Stepwise substitutions in a minibinder against a Paenibacillus HxlR family regulator

The target is an HxlR family transcriptional regulator from Paenibacillus.

Target sequence: MTTAKSSNNYIPKTPLTIECNVEKTLEVLGGKWAFLVLRELFDGTQRFGALQRKITNVSPRALTSTLRHLEEHGVLERHVFPTVPVTVEYSLTPKGEDLHQILKEMKLWSAKWT

Starting binder sequence: MEIDDDILDSFYYFYYDAFEANGGSDDDDDDEEDRRLFREAFRAFSERYGDRFDEIYEELRRFFRL

In silico complex, binder last:
């Protein structure tokens, strides 16, 4: 096992500094398009075409990547229904719904200070 | 002419599979990757649902801006 280091050369975190948990939240919200996707999903379940039409200038690859990213972090669920043709829907998890209040506060801050 | 949303979302199912199979690259400036993903997705889509390929292909290309 070569990964067990006493690692004295790294200072990735110091005691009494910025909380690691905020950085984890920023990883979830990271990416150019994540906020816009979340904003649309706060209005309820959406299909890919609807998101693509509502989020101007996002490419299908970027939208796909963003949806996959949020799904991997447990923020949204991808539901595949065995219809003909197949139907795919995206909706927020309880974890994703909890981001709503955070993003609302960010909007209020921006409206006040920008 | 607007593409049928059911057709579009069904095509996206195959597009997602192509995206995953090709490593999930998100390089925004790779137009050739975008075209490759689209072609792979359309091939799989057409094998499953294929009638009227030419009309549907061009409508999908326009929606994907390719």
């Amino acid at each position: 096992m070569t990964t067990a280091k006493s690692s004295n050369n790294y200072i990735p975190k110091t005691p009494l500094t910025i909380e690691c948990n905020v950085e984890k939240t920023l990883e979830v919200l990271g990416g150019k398009w994540a906020f816009l996707v979340l904003r649309e999903l706060f209005d309820g379940t959406q299909r890919f075409g609807a998101l693509q039409r509502k989020i101007t200038n996002v490419s299908p690859r970027a939208l796909t990547s963003t949806l996959r990213h949020l799904e991997e972090h447990g923020v949204l669920e991808r539901h595949v229904f065995p219809t003909v043709p197949v139907t795919v829907e995206y909706s927020l998890t309880p974890k994703g719904e909890d981001l709503h209040q955070i993003l609302k506060e960010m909007k209020l801050w921006s409206a006040k200070w920008t | 002419m607007e593409i049928d949303d059911d057709i579009l979302d069904s095509f996206y199912y195959f597009y997602y599979d192509a995206f995953e199979a090709n490593g999930g690259s998100d390089d925004d400036d790779d137009d050739e990757e975008d075209r490759r993903l689209f072609r792979e997705a359309f091939r799989a889509f057409s094998e499953r649902y294929g009638d009227r390929f030419d009309e549907i292909y061009e409508e999908l290309r326009r929606f994907f801006r390719l």

All structures and binding changes described here are computational predictions, not experimental observations.

The first step is D28T, in the loop after the binder's first helix. The predicted verdict on binding is no real change. Asp28 only grazes the target's Arg61 and Ala62, whereas Thr28 hydrogen bonds to Arg61 through both backbone and side chain. Elsewhere, binder Tyr12 gains a hydrogen bond to target Thr64, and binder Tyr15 stops packing against Arg61. The gains and the loss may offset each other. The starting design remains the reference, the best design so far, on which each step is built.

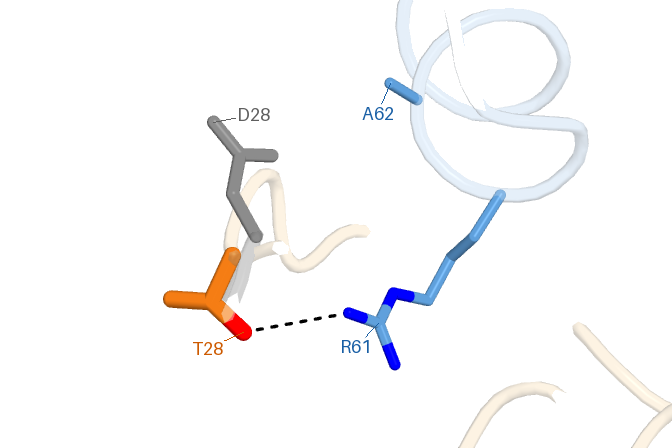
D28T beside target Arg61 and Ala62, with the old side chain in gray, the new one in orange and the target's residues in blue. Dashes in these pictures mark polar contacts in a single prediction; a bond that most other predictions lack is treated as absent in the text.

Next door in the same loop, D27S is predicted to be neutral for binding. The backbone of Asp27 hydrogen bonds to target Arg61, while Ser27 makes no lasting contact. Binder Ser25 also loses its backbone bond to Arg61, and the bond from Tyr12 to Thr64 appears again. These loop contacts may contribute little, and the reference is unchanged.

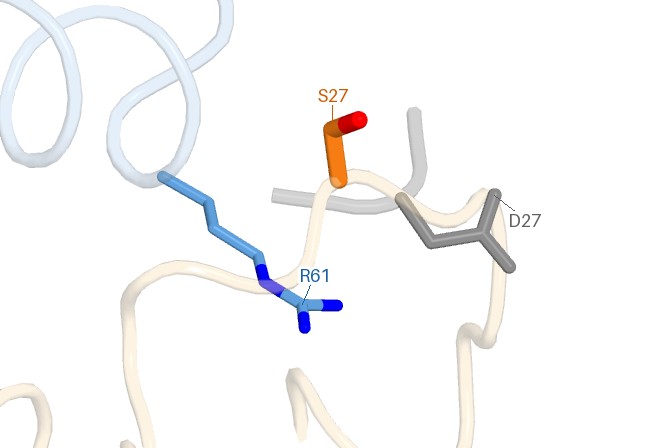
D27S with target Arg61.

Y16D in the first helix, together with Y49H in the second, seems to leave predicted affinity intact. Tyr16 lies against the target's Thr64 and Arg78 and hydrogen bonds to Glu71. Asp16 instead forms salt bridges with Arg68 and Arg78, plus a backbone hydrogen bond to Arg68. Tyr49 packs against target Pro85 and hydrogen bonds to the backbone of Val86, but the shorter His49 only brushes Pro85. Binder Tyr12 again picks up its bond to Thr64. A gain at one position could be masking a loss at the other, though this pair cannot show that. Neither substitution is kept.

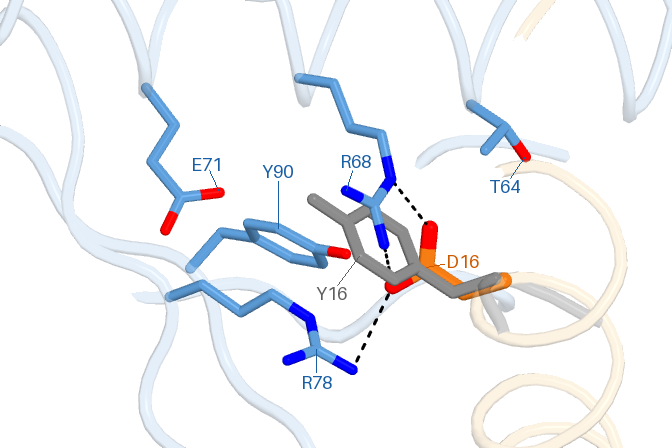
Y16D among target Thr64, Arg68, Glu71, Arg78 and Tyr90.

Putting Y12H into the reference's first helix improves its modelled grip on the target. Tyr12 packs against the target's Phe48, Thr64 and Tyr90 and hydrogen bonds to Tyr90. His12 keeps all of this except the packing on Thr64. Its neighbors adjust too: binder Tyr15 now rests on Thr64, and Tyr16 shifts from Thr64 to Arg68. A smaller ring that can still hydrogen bond may let this stretch of helix settle more comfortably. The design with Y12H becomes the reference.

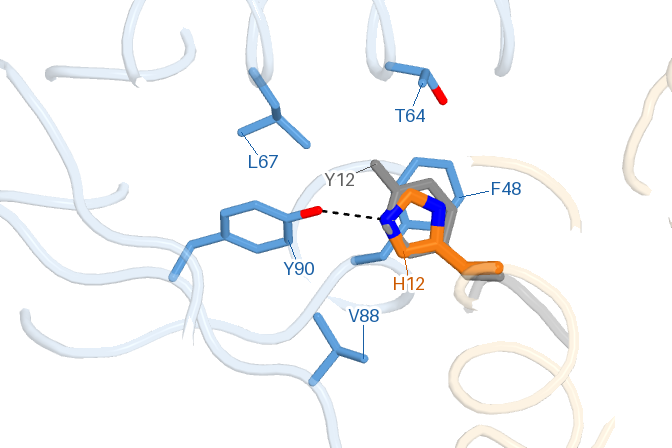
Y12H with target Phe48, Thr64, Leu67, Val88 and Tyr90.

The variant carrying F19W in the first helix and D26E in the following loop is predicted to bind about as well as the reference. Trp19 covers the same target residues as Phe19, namely Arg61, Thr64, Ser65 and Arg68, so the larger ring finds no new partner. Glu26 keeps the packing of Asp26 on Ser65 but brings its negative charge near target Glu72, a possible source of repulsion. Binder Asp9 gains contacts with Thr87 and the backbone of Val88, His12 reaches Val88, and Tyr16 loses Arg68. With no net benefit, both substitutions are dropped.

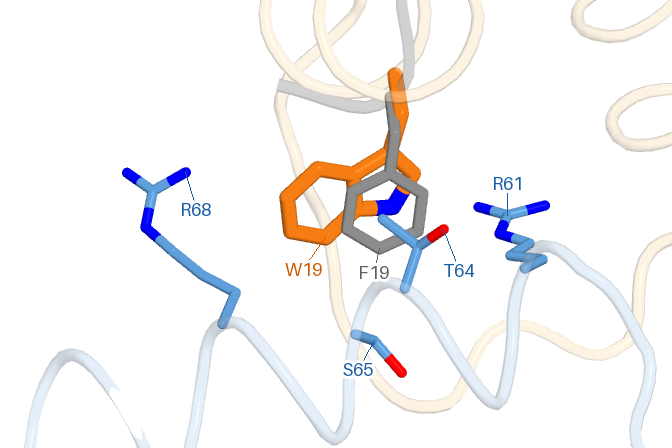
F19W against target Arg61, Thr64, Ser65 and Arg68.

With E33L introduced in the second helix, the binder's computed affinity rises. Glu33 hardly reaches target Arg61, whereas Leu33 packs against it, and binder Leu37, a turn along the helix, regains its own packing there. An acid might look like the natural partner for arginine, but arginine also has a long stem that nonpolar side chains can cover. The binder already offers Asp34 to the charged tip, so covering the stem is plausibly more useful. E33L joins the reference.

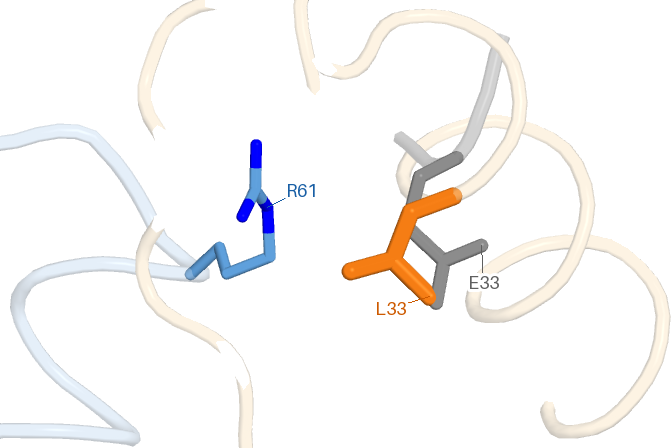
E33L with target Arg61.

For R65Q, in the binder's C-terminal tail, the predicted verdict is that binding holds steady. Arg65 hydrogen bonds to the backbone of target Val58 in the starting design, but it has no stable contact in the current reference, and neither does Gln65. There seems to be little to lose or gain here, so Arg65 stays.

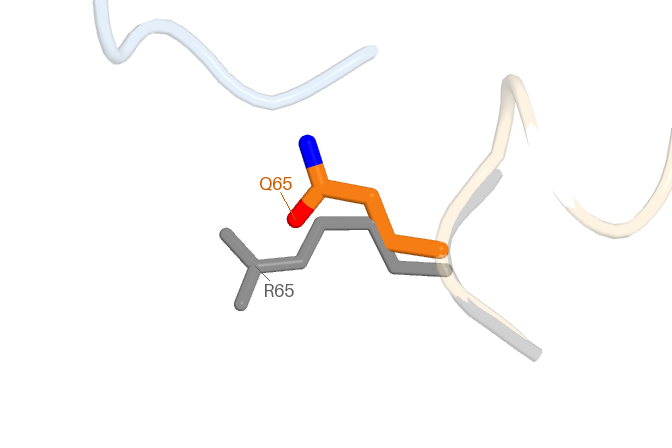
R65Q, with no target residue close enough to be drawn.

The combination of D6R in the first helix and Y57R in the third is predicted to be favorable for binding. Asp6 forms a salt bridge with target Arg47, which Arg6 gives up for a glancing contact with Pro85. Position 57 has no lasting contact with the target as either tyrosine or arginine. The contacts do not explain the improvement. Added positive charge might suit the binder's own very acidic surface, but that is a guess, and neither substitution can be credited alone. Both are carried forward.

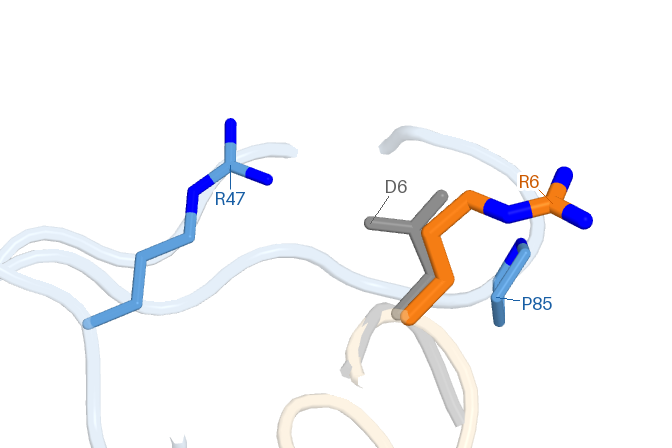
D6R with target Arg47 and Pro85.

D9N in the first helix, paired with R65G in the tail, appears to leave computed affinity where it is. Asp9 packs against target Arg47 and hydrogen bonds to the backbone of Gly49. Asn9 does the same and also bonds to the backbone of Phe48, which suggests that a short polar group can do this job without a charge. Arg65, which does reach the Val58 backbone in this reference, loses that bond on becoming glycine. The reference stays as it is.

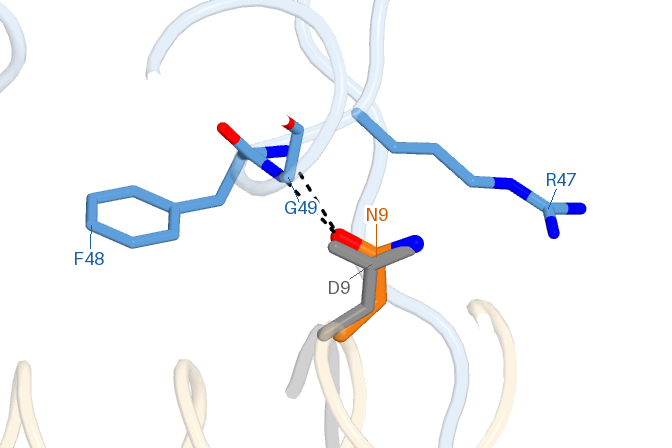
D9N with target Arg47, Phe48 and Gly49.

Grafting Y16D alone onto the reference tightens its predicted grip. Here Tyr16 lies against the target's Arg68 and Arg78 and hydrogen bonds to Glu71. Asp16 forms salt bridges with those arginines and packs against Thr64, so a carboxylate probably suits this positive patch better than a ring does. Binder His12 leaves Tyr90 and hydrogen bonds to Thr64, while Tyr15 loses its packing on Thr64. The earlier neutral result with Y49H could mean that losing Tyr49 cancelled the benefit, but the reference has also changed since then, including at nearby position 12. Y16D is kept.

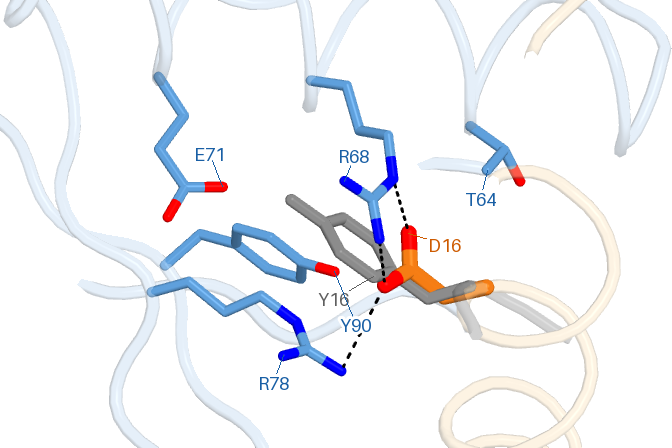
Y16D with target Thr64, Arg68, Glu71, Arg78 and Tyr90.

The variant with L33M in the second helix and F63W in the third is predicted to be a worse binder than the reference. Met33 packs against target Arg61, as Leu33 does. Phe63 rests on Gln52, and Trp63 adds a hydrogen bond to it and packing against Arg53. Binder Tyr15 gains contact with Pro60 and the Asp30 backbone bonds to Arg61, while the Ile3 backbone loses its bond to Arg53. These mostly added contacts do not account for the decline. Methionine's flexibility or tryptophan's bulk could be responsible, and both substitutions are discarded.

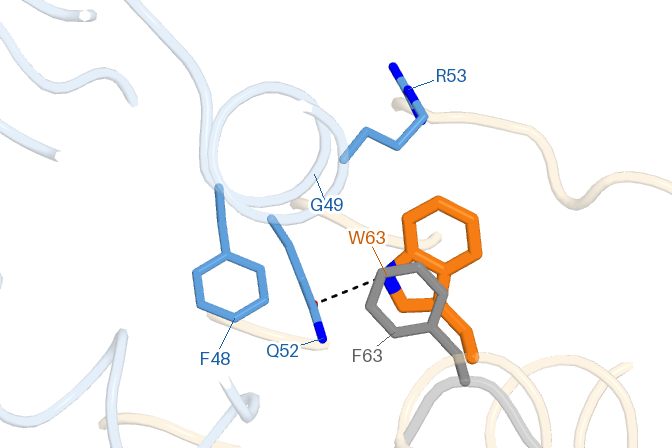
F63W with target Phe48, Gly49, Gln52 and Arg53.

With S10A in the first helix and L66V at the C-terminus, modelled affinity goes up. Ala10 packs against target Pro85 just as Ser10 does, and position 66 makes no stable contact before or after. The changes appear elsewhere: binder Phe64 gains packing on Phe48, Arg65 gains it on Pro60, and the Ile3 backbone loses its bond to Arg53. Alanine favors helices and suits a nonpolar neighbor like proline, while valine may reposition the tail. Either could be behind the gain, and both enter the reference.

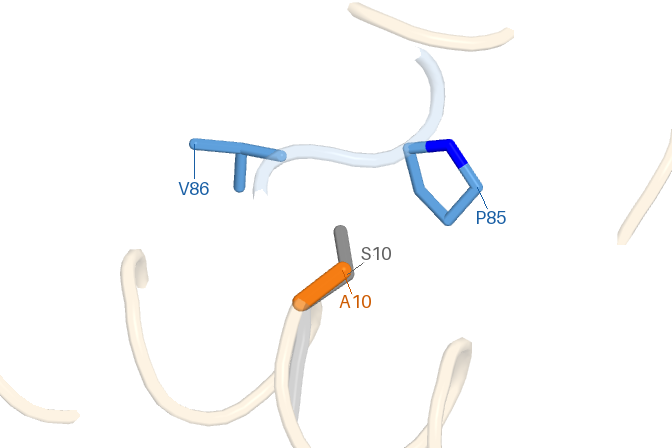
S10A with target Pro85 and Val86.

For H12M, back in the first helix, the predicted verdict is weaker binding. Met12 keeps the packing of His12 on target Phe48 but loses the hydrogen bond to Thr64. Binder Asp16 also comes off Thr64, Phe64 comes off Phe48, and Arg65 loses its bond to Val58. New contacts from Asp9 to the Phe48 backbone and from Phe63 to Pro60 apparently do not compensate. Taken with the tyrosine comparison, this suggests that the site prefers a compact ring with a polar edge. His12 stays.

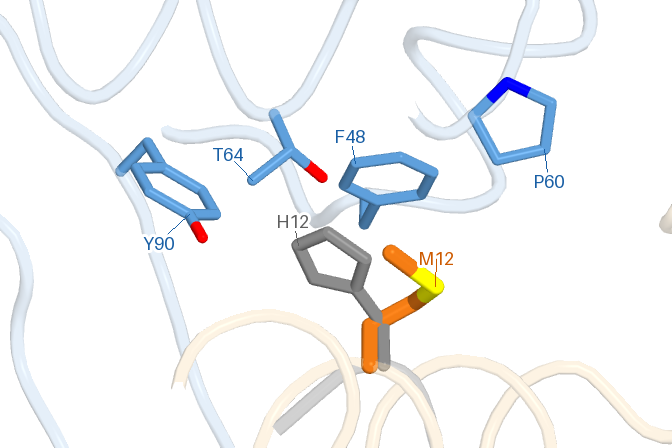
H12M with target Phe48, Pro60, Thr64 and Tyr90.

R62E, in the third helix, is expected to be neutral for binding. Neither Arg62 nor Glu62 holds a contact with the target, which is probably why reversing the charge is tolerated. The backbone bond from binder Ile3 to target Arg53 returns without evident benefit, and the substitution is not kept.

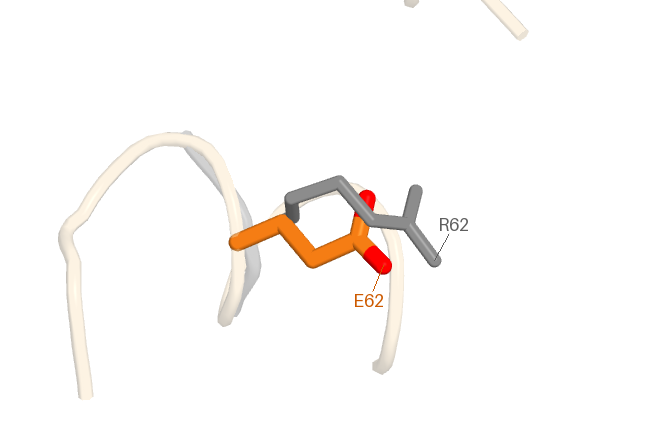
R62E, with no target residue near enough to be shown.

E20L, in the first helix, seems to preserve predicted affinity. Glu20 both packs against target Arg68 and forms a salt bridge with it. Leu20 keeps only the packing, and binder Phe19 loses its contact with Arg68. The salt bridge may be dispensable because Asp16 already pairs with that arginine. The reference keeps Glu20.

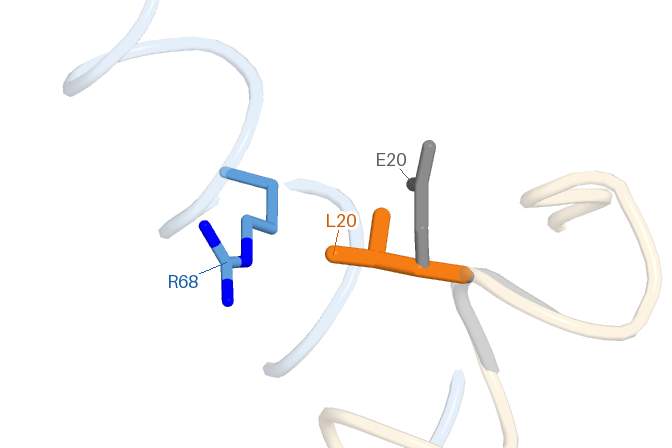
E20L with target Arg68.

Adding E20L and R65Q together leaves the reference's modelled grip essentially unchanged. Leu20 again keeps the packing on target Arg68 without the salt bridge, and binder Phe19 again loses that arginine. In the tail, Gln65 retains the packing of Arg65 on Pro60 but not its hydrogen bond to the Val58 backbone. This agrees with the neutral result for each substitution alone, and neither is adopted.

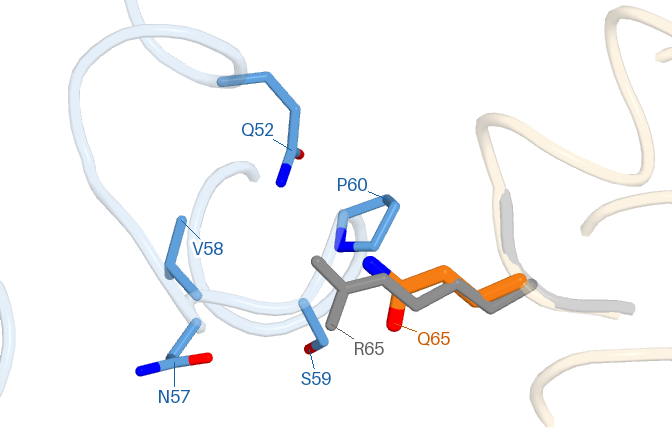
R65Q with target Gln52, Asn57, Val58, Ser59 and Pro60.

The best design overall carries D6R, S10A, Y12H, Y16D, E33L, Y57R and L66V. It is predicted to bind far better than the starting design, and its interface is modelled with confidence.

Final binder sequence: MEIDDRILDAFHYFYDDAFEANGGSDDDDDDELDRRLFREAFRAFSERYGDRFDEIREELRRFFRV

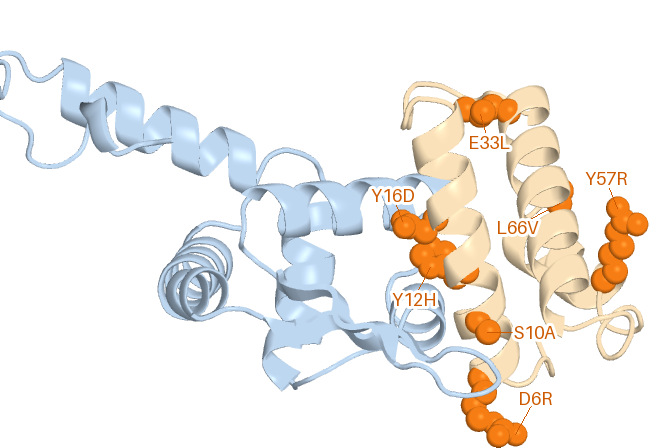
The whole final complex, with the target in pale blue, the binder in pale orange and the side chains that differ from the start as orange spheres.

The predictions favor a binder whose first helix carries most of the interface. The clearest preferences are a compact polar ring, His12, beside target Phe48 and Thr64, a short acid, Asp16, between Arg68 and Arg78, and a nonpolar side chain, Leu33, against Arg61, where Leu37 and Asp34 also gather. Around these, the model places aromatic rings: Tyr13 on the target's Val80, Val86 and Val88, Tyr15 on Arg61, Phe19 along the stretch from Arg61 to Arg68, Tyr49 on Pro85, Phe63 on Gln52, and Phe64 on Phe48 and Pro60. None of those was varied alone, so their importance is inferred from the structure. A short polar residue serves at position 9, and alanine fits at position 10, although it was favored only together with L66V, as D6R was with Y57R.

Binder positions 20, 27, 28, 62 and 65 tolerate the substitutions tried, with no predicted gain. The predictions argue against methionine at position 12 and against combining L33M with F63W, and they give no reason to prefer tryptophan at position 19 or to assume that extra contacts will mean tighter binding.